The target is a pyridoxamine 5'-phosphate oxidase-related FMN-binding protein from Natrialba. Its binding site is made largely of loops, with contributions from strands and helices, and mixes charged side chains with aromatic and proline surfaces.

Target sequence: MTQRKRPETQPLGDGNATAWTDARGRLAAADYYWLATVHSDGRPHVRPLLAVWVADAMYFCSGAATRKSGYLTAVPSCSLATETDTFHFVVEGEATKRSDETALQDVAGAYATKYEWEVEVRDGAFYAAGAPTAGEPPYEVYEVTPETVFGFGLDASVSSTRWQFE

Starting design, a 73-residue minibinder: QELYNLAAFKSFEGLYEALRAFYERYRSELIKAEAVSLRRALEFPPDDEEDREEWRESVLRIAAAFEARLRAR

Folding the sequences together gives this model.
Amino acid sequence: MTQRKRPETQPLGDGNATAWTDARGRLAAADYYWLATVHSDGRPHVRPLLAVWVADAMYFCSGAATRKSGYLTAVPSCSLATETDTFHFVVEGEATKRSDETALQDVAGAYATKYEWEVEVRDGAFYAAGAPTAGEPPYEVYEVTPETVFGFGLDASVSSTRWQFE
Amino acid sequence: QELYNLAAFKSFEGLYEALRAFYERYRSELIKAEAVSLRRALEFPPDDEEDREEWRESVLRIAAAFEARLRAR
């Protein structure tokens, strides 16, 4: 099934919907995100983390022995939420590990630009002495391709919007 | 300039308070990844023991990398 690059856009209220390209820039600029995963006992597990947007997806990294890596291996469904000055965003999708060199170099570049964090890309993962994530290296890189994104408007000047990619 | 020995604090509560002092003293010298991560660690500490162990490991790793960078300049 081919993932759509341009979503179907729906206002959630009476105002005009916001175009995805504008919303994407705002989503990508947020300093940190809340990752929600499915706990081993079915409860939600929610922790803050750093993430970047590259091409058509959100990315984050995690040590393989961490709780979130274990939860995502068992159930890849997740959400990433954040607040910006225009919207509260919720990104819904599935987390997929990426190990190909080109993708990891692009993600490493995004981390360096956004967070000043420099990593070595090696053997399909990130290595660094001080990582802004739990666990020891190697840090596995997860891709979350949006299935649905919501933007809940913060004032009357923007309508809450749903962007549907699948 | 005195650096904290965060690893010496064995309890969650002791490490949390030491981290707060560490962050307030050094916040202007942290790179963005460090500053954002440590601020979230202080604002949203976990109350589950397994999450607290991961929290401890992360905090200590970030602080050690910062301290190594300071000593290298």
């Amino acid at each position: 099934m081919t993932q759509r690059k341009r979503p179907e856009t729906q206002p959630l209220g009476d105002g005009n919907a916001t175009a995805w390209t504008d919303a994407r820039g705002r989503l990508a600029a947020a300093d940190y995100y809340w990752l929600a995963t499915v706990h081993s006992d079915g409860r939600p597990h929610v922790r803050p983390l750093l993430a970047v947007w590259v091409a058509d997806a959100m990315y984050f990294c995690s040590g393989a022995a961490t709780r979130k890596s274990g939860y995502l291996t068992a159930v890849p469904s997740c959400s990433l939420a954040t607040e910006t000055d225009t919207f509260h965003f919720v990104v819904e999708g599935e987390a997929t590990k990426r190990s190909d060199e080109t993708a990891l170099q692009d993600v490493a570049g995004a981390y360096a630009t956004k967070y000043e964090w420099e990593v070595e890309v090696r053997d399909g993962a990130f290595y660094a002495a001080g990582a802004p994530t739990a666990g020891e290296p190697p840090y596995e890189v997860y891709e979350v391709t949006p299935e649905t994104v919501f933007g809940f408007g913060l004032d009357a000047s923007v309508s809450s919007t749903r962007w549907q990619f699948e | 300039q005195e650096l904290y020995n965060l690893a010496a604090f064995k309890s969650f509560e002791g490490l949390y308070e030491a981290l707060r002092a560490f962050y307030e003293r050094y916040r202007s010298e942290l790179i963005k990844a460090e500053a954002v991560s440590l601020r979230r660690a202080l604002e949203f500490p976990p109350d589950d023991e397994e999450d607290r162990e991961e929290w401890r490991e992360s905090v200590l790793r970030i602080a050690a990398a910062f301290e190594a960078r300071l000593r290298a300049r």

At the start, binder helix 2 lies against target Tyr115, Leu50 and Tyr32. The loop that follows passes target Trp34 and Arg47, and helix 3 runs from target Arg67 to the loop spanning Gly130 to Glu136. All structures and binding effects described here are computed predictions, not measurements.

## Variant 1: E50K

Our model suggests that E50K hinders recognition of the target. Binder Glu50, in helix 3, rests against target Arg67 and forms a salt bridge with it. Lysine puts a positive charge beside that arginine, probably turning attraction into repulsion. Glu50 stays.

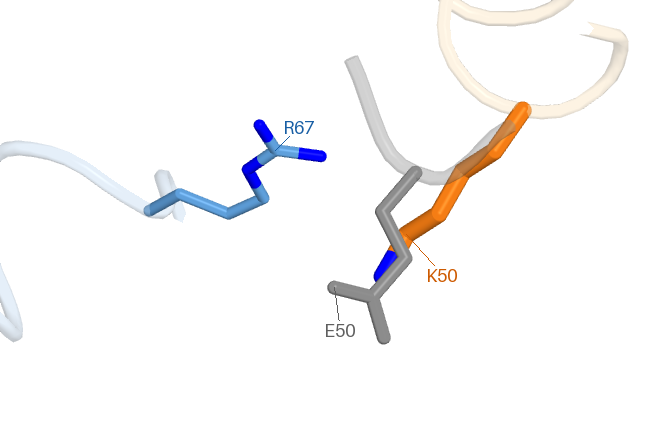
E50K beside target Arg67, with the old side chain in gray, the new one in orange and the target in blue. These views use one predicted model apiece and draw its polar contacts as dashes; a bond that most other predictions lack is treated as absent in the text.

## Variant 2: D51T

Swap in D51T and the design ends up a weaker predicted binder. Binder Asp51, in helix 3, hydrogen-bonds to target His45 and pairs with target Arg67. Neutral threonine only grazes target Arg47 and Arg67, and new polar contacts elsewhere apparently fail to compensate. Asp51 is kept.

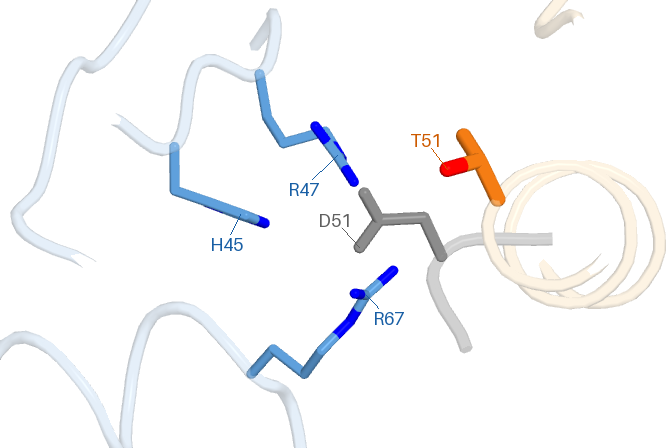
D51T with target His45, Arg47 and Arg67.

## Variant 3: S58Q

If S58Q is introduced, binding is expected to improve. Binder Ser58, in helix 3, hardly reaches target Thr133 and Ala134. The longer glutamine lies against Thr133 and hydrogen-bonds to the backbone of target Pro132, so its reach likely explains the gain. S58Q is carried forward.

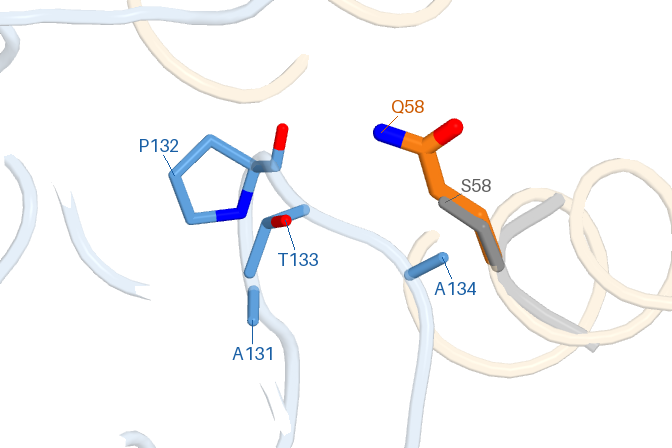
S58Q along target Ala131 to Ala134.

## Variant 4: K32L

With K32L introduced, predicted affinity falls. Binder Lys32, in helix 2, forms a salt bridge with target Asp31 and touches target Tyr115 and Glu116. Leucine preserves the packing and the backbone hydrogen bond to Glu116, which points to the lost charge pair as the cost. Lys32 stays.

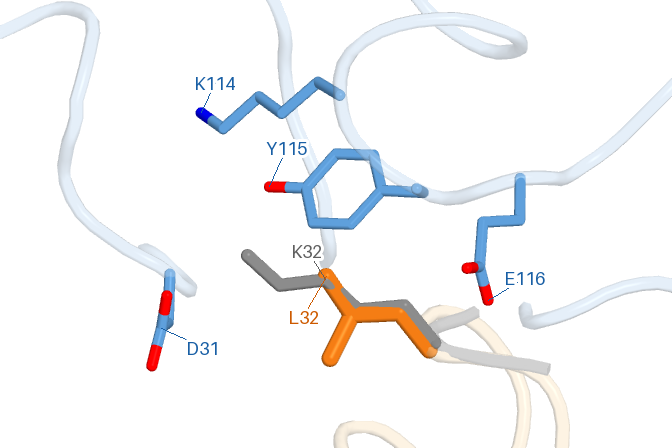
K32L with target Asp31, Tyr115 and Glu116.

## Variant 5: A33K

With A33K, modelled binding comes out far weaker than for the best design so far. Binder Ala33, in helix 2, nestles among target Tyr115, Trp117 and Pro132, its backbone hydrogen-bonded to that of Tyr115. The variant cannot be placed reliably on the target, so its contacts are unknown, but a charge plausibly suits this nonpolar patch poorly. The mutation is dropped.

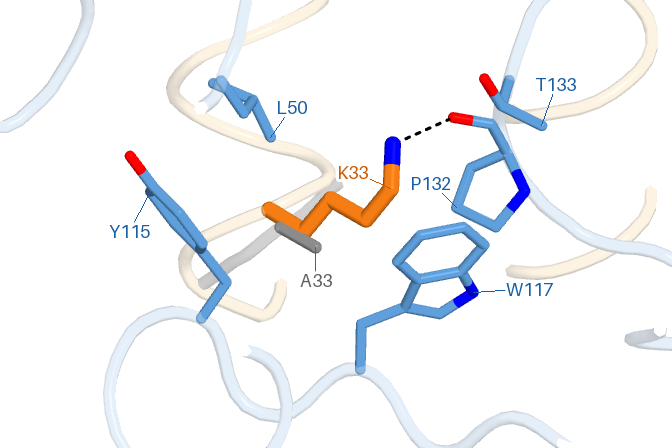
A33K with target Tyr115, Trp117 and Pro132.

## Variant 6: D48Q

Our model suggests that D48Q impairs recognition. Asp48, in the binder loop before helix 3, makes a salt bridge with target Arg67. Glutamine finds no lasting partner, and binder Pro46 loses contact with target Arg47. The acid seems to help anchor this loop, and it is retained.

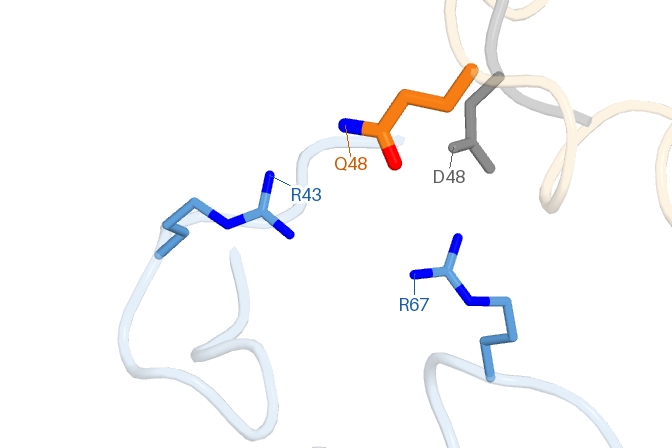
D48Q with target Arg43 and Arg67.

## Variant 7: E54L

Swap in E54L and predicted binding ends up much weaker. Binder Glu54, in helix 3, fits against target Thr66, Arg67 and Ala134 and hydrogen-bonds to the Arg67 backbone. Leucine cannot make that bond and holds no stable contact. Binder Asp48 also loses its salt bridge and Asp51 its hydrogen bond, suggesting that Glu54 steadies the whole region. Glu54 stays.

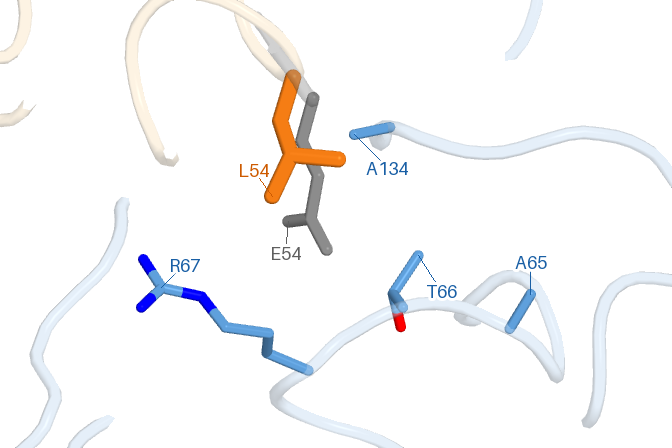
E54L with target Thr66, Arg67 and Ala134.

## Variant 8: E54R

If E54R is introduced, binding is expected to weaken sharply. The hydrogen bond from binder Glu54 gives way to a positive charge near target Arg67, and the same neighboring contacts disappear as with leucine. Repulsion may contribute, but losing glutamate appears damaging enough in itself. The mutation is discarded.

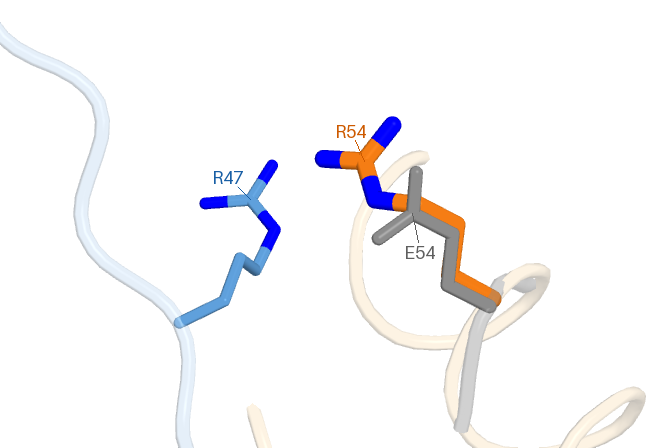
E54R near target Arg47, with the old binder laid onto the new pose.

## Variant 9: E57F

With E57F introduced, computed affinity falls steeply. Binder Glu57, in helix 3, only brushes target Gly135, and phenylalanine finds nothing to settle against. Elsewhere, packing against target His45 and Arg47 is reduced while new hydrogen bonds appear. These contacts do not explain so large a loss. Glu57 is kept.

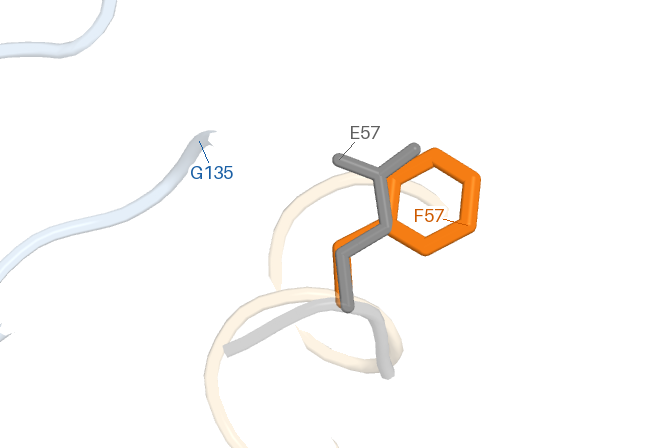
E57F beside target Gly135.

## Variant 10: R61S

With R61S, predicted binding comes out stronger than for the best design so far. Binder Arg61, in helix 3, hydrogen-bonds to the backbone of target Gly135 and forms a salt bridge with target Glu136. Serine merely skims target Gly130 and Ala131, so the contacts do not account for the gain, though a small residue may fit more easily beside this loop. R61S is carried forward with S58Q.

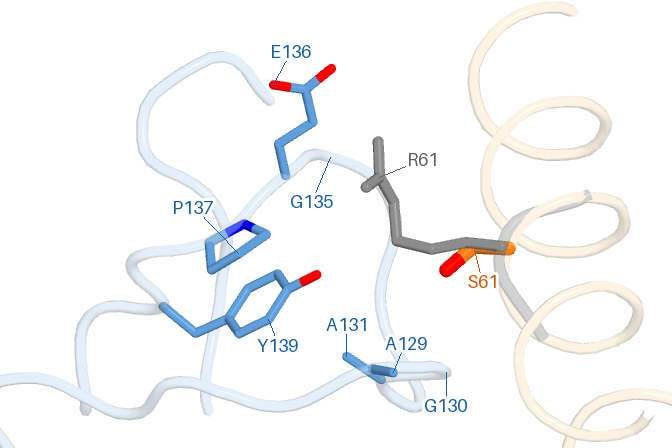
R61S with target Gly130, Ala131, Gly135 and Glu136.

## Variant 11: E50Y

Our model suggests that E50Y hinders recognition. Tyrosine still leans on target Arg67, as binder Glu50 does, but cannot form the salt bridge. Together with E50K, this implies that the position needs negative charge as well as contact. Glu50 stays.

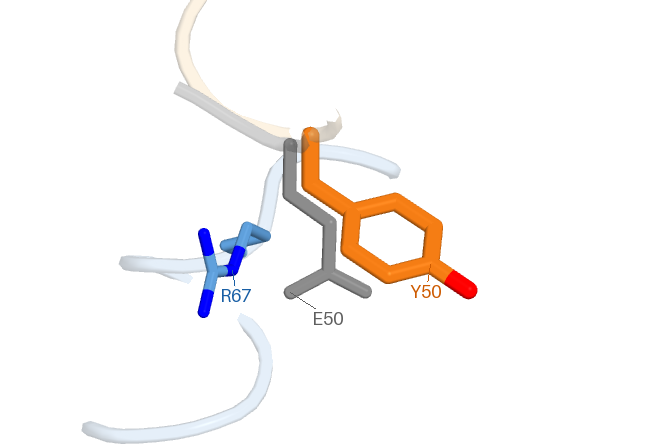
E50Y beside target Arg67.

## Variant 12: A35S+Q58S+I62T

Swap in A35S+Q58S+I62T and the design ends up a weaker binder in the model. Binder position 35, in helix 2, has no persistent target contact before or after. In helix 3, Ser58 gives up glutamine's close fit against target Pro132 and Thr133, while Thr62 replaces a glancing contact with a hydrogen bond to the backbone of target Ala131. Undoing S58Q is a plausible cause, but the effects are not separated here. None is kept.

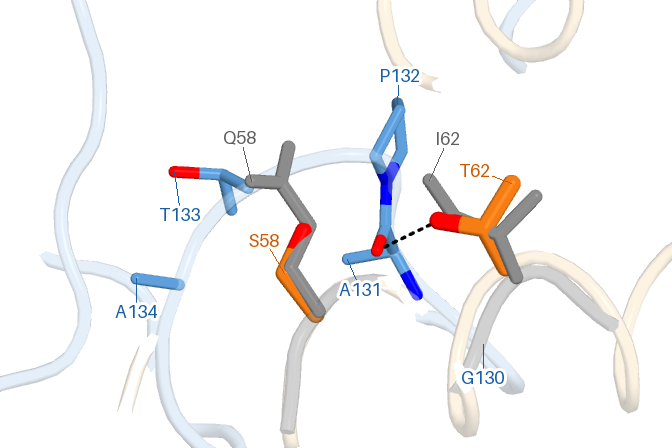
Q58S+I62T along target Gly130 to Ala134.

## Variant 13: I31L+S37F+D48N

If I31L+S37F+D48N is introduced, binding is predicted to weaken greatly. Beforehand, binder loop residue Ile31 touches target Glu116, Ser37 in helix 2 grazes target Leu50 and Pro132, and Asp48 pairs with target Arg67. No dependable bound arrangement emerges for the variant. Crowding at position 37 or the lost charge at 48 could contribute, but neither is isolated. All three are dropped.

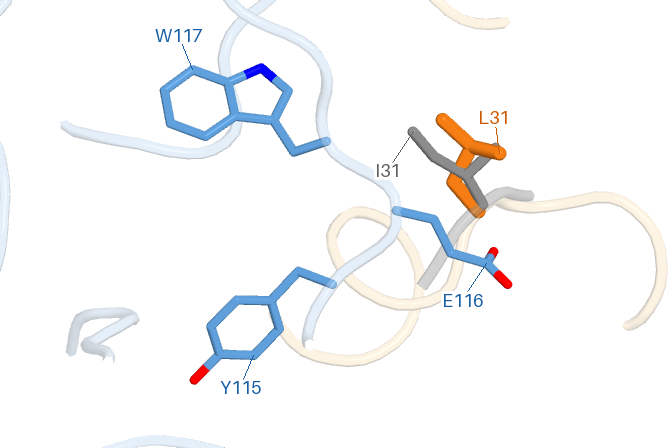
I31L with target Tyr115, Glu116 and Trp117.

## Variant 14: K32L

With K32L introduced, now alongside R61S, predicted affinity falls again. Leucine contacts target Tyr115 and Glu116 but forfeits the salt bridge to target Asp31. The same result in a second background supports a role for the charge of binder Lys32, which stays.

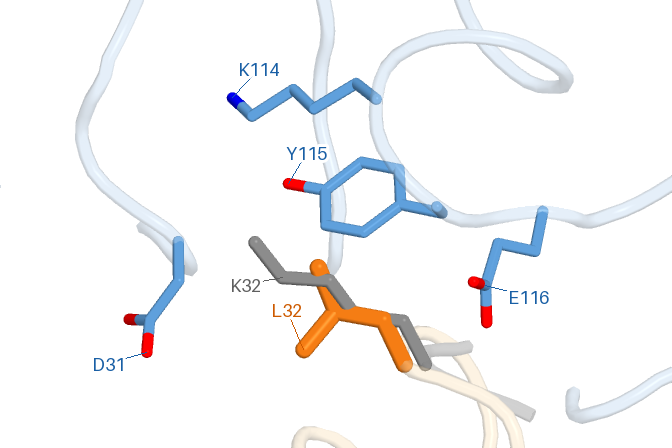
K32L with target Asp31, Lys114, Tyr115 and Glu116.

## Variant 15: I62R

With I62R, computed binding comes out far weaker than for the best design so far. Binder Ile62 lightly touches target Gly130 and Ala131, whereas the arginine variant yields no trustworthy complex. A long, charged side chain may be hard to accommodate against this loop. The mutation is discarded.

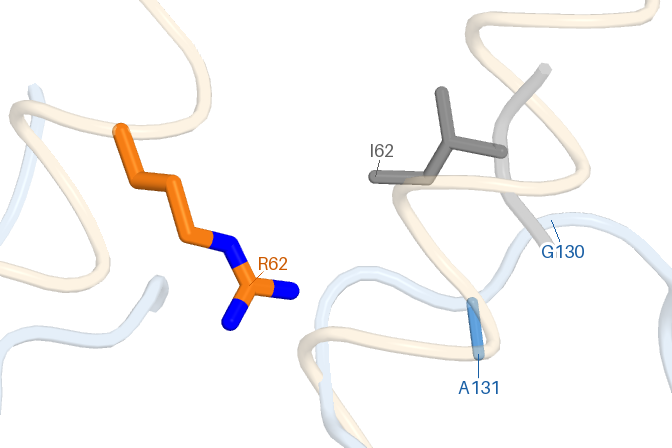
I62R near target Gly130 and Ala131, with the variant laid onto the earlier design's pose.

## Variant 16: A33M+F44Y+I62F

Our model suggests that A33M+F44Y+I62F severely hinders recognition. Binder Met33 keeps the backbone bond to target Tyr115 and contact with Trp117, but trades packing against Tyr115 for target Leu50. In the binder loop, Tyr44 still meets target Trp34 but loses phenylalanine's contact with target Tyr32 and its backbone bond to Arg47. Binder Phe62 reaches target Pro132. The loss cannot be assigned to one mutation, and none is kept.

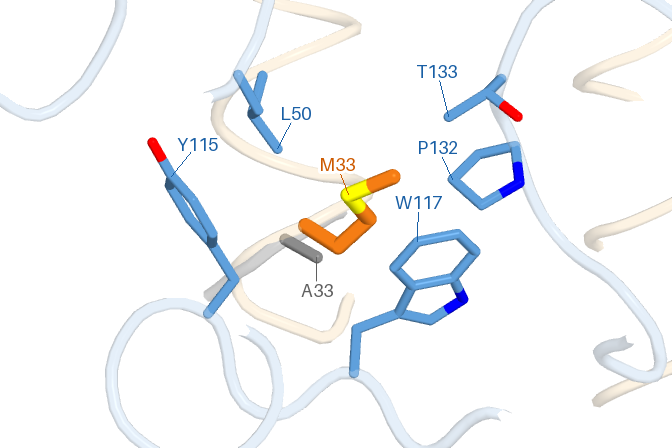
A33M with target Leu50, Tyr115 and Trp117.

## Variant 17: D51N+E54R+S61T

Swap in D51N+E54R+S61T and the design ends up a far weaker predicted binder. Binder Asn51 loses the links to target His45 and Arg67, Arg54 brings positive charge near target Arg47 and Arg67, and Thr61 just brushes target Ala131. The result fits the earlier single mutations at 51 and 54, although each share is unknown. The set is dropped.

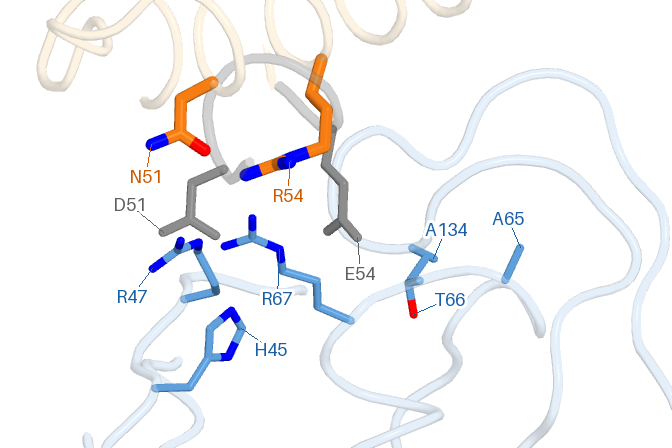
D51N+E54R with target His45, Arg47 and Arg67.

## Variant 18: E54T

If E54T is introduced, binding is expected to weaken greatly. Threonine makes only faint contact with target Ala134 and loses the bond to the target Arg67 backbone, while binder Asp48 again loses its salt bridge. Nonpolar, positive and short polar replacements all fare badly, suggesting that position 54 needs glutamate's combination of reach and charge. Glu54 stays.

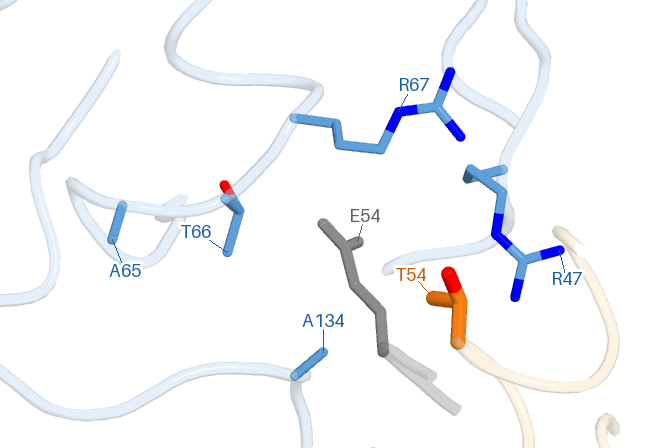
E54T with target Thr66, Arg67 and Ala134.

## Variant 19: A33W+R40L+I62T

With A33W+R40L+I62T introduced, predicted affinity rises. Binder Trp33 retains alanine's backbone bond and its contacts with target Tyr115 and Trp117, and extends across target Gly130, Ala131 and Pro132. Binder Leu40, in helix 2, touches target Tyr32 as arginine does and adds target Pro48, while Thr62 only grazes target Ala131.

Binder Arg39 also gains a salt bridge with target Asp31, and Phe44 meets target Pro48. Broader nonpolar packing is a likely explanation, though no single mutation can take the credit. All three are carried forward.

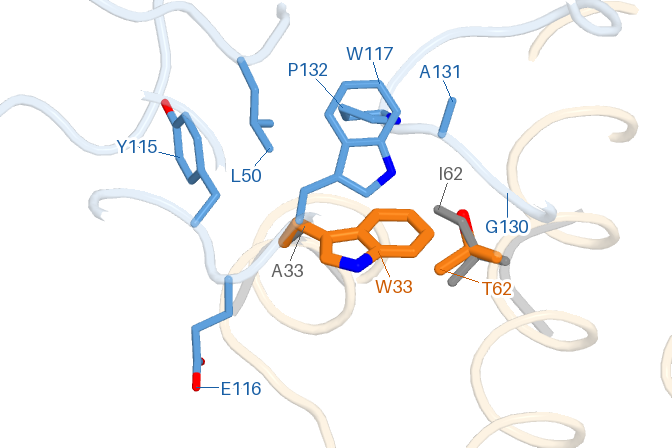
A33W+I62T with target Tyr115, Trp117 and Gly130 to Pro132.

## What the target favors

The best design overall carries A33W+R40L+S58Q+R61S+I62T. It is predicted to bind far better than the starting design, and its interface is modelled with confidence.

Final sequence: QELYNLAAFKSFEGLYEALRAFYERYRSELIKWEAVSLRLALEFPPDDEEDREEWREQVLSTAAAFEARLRAR

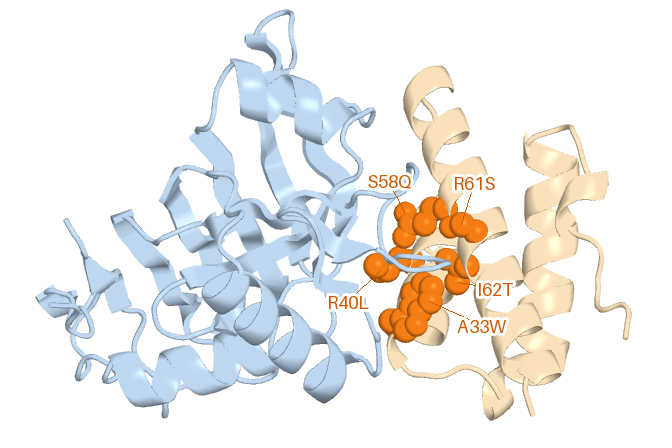
The final complex, with the target in pale blue, the binder in pale orange and side chains that differ from the start as orange spheres.

The predictions favor an acidic cluster around target Arg67. Binder Asp48, Glu50 and Asp51 supply salt bridges, and Glu54, the most sensitive of these to replacement, reaches the target backbone. Opposite target Asp31, they favor a positive charge at binder position 32.

The target's aromatic and proline surfaces appear to suit nonpolar side chains: binder Trp33, Leu40 and Phe44, although the evidence for these comes from combined mutations. Along the target loop around Pro132, the predictions favor a long polar glutamine at binder position 58 and a small serine at 61, and accommodate isoleucine or threonine at 62.

They disfavor neutralizing or reversing the acidic cluster, removing the charge at binder position 32, placing long positive side chains at 33 or 62, and putting phenylalanine at 57.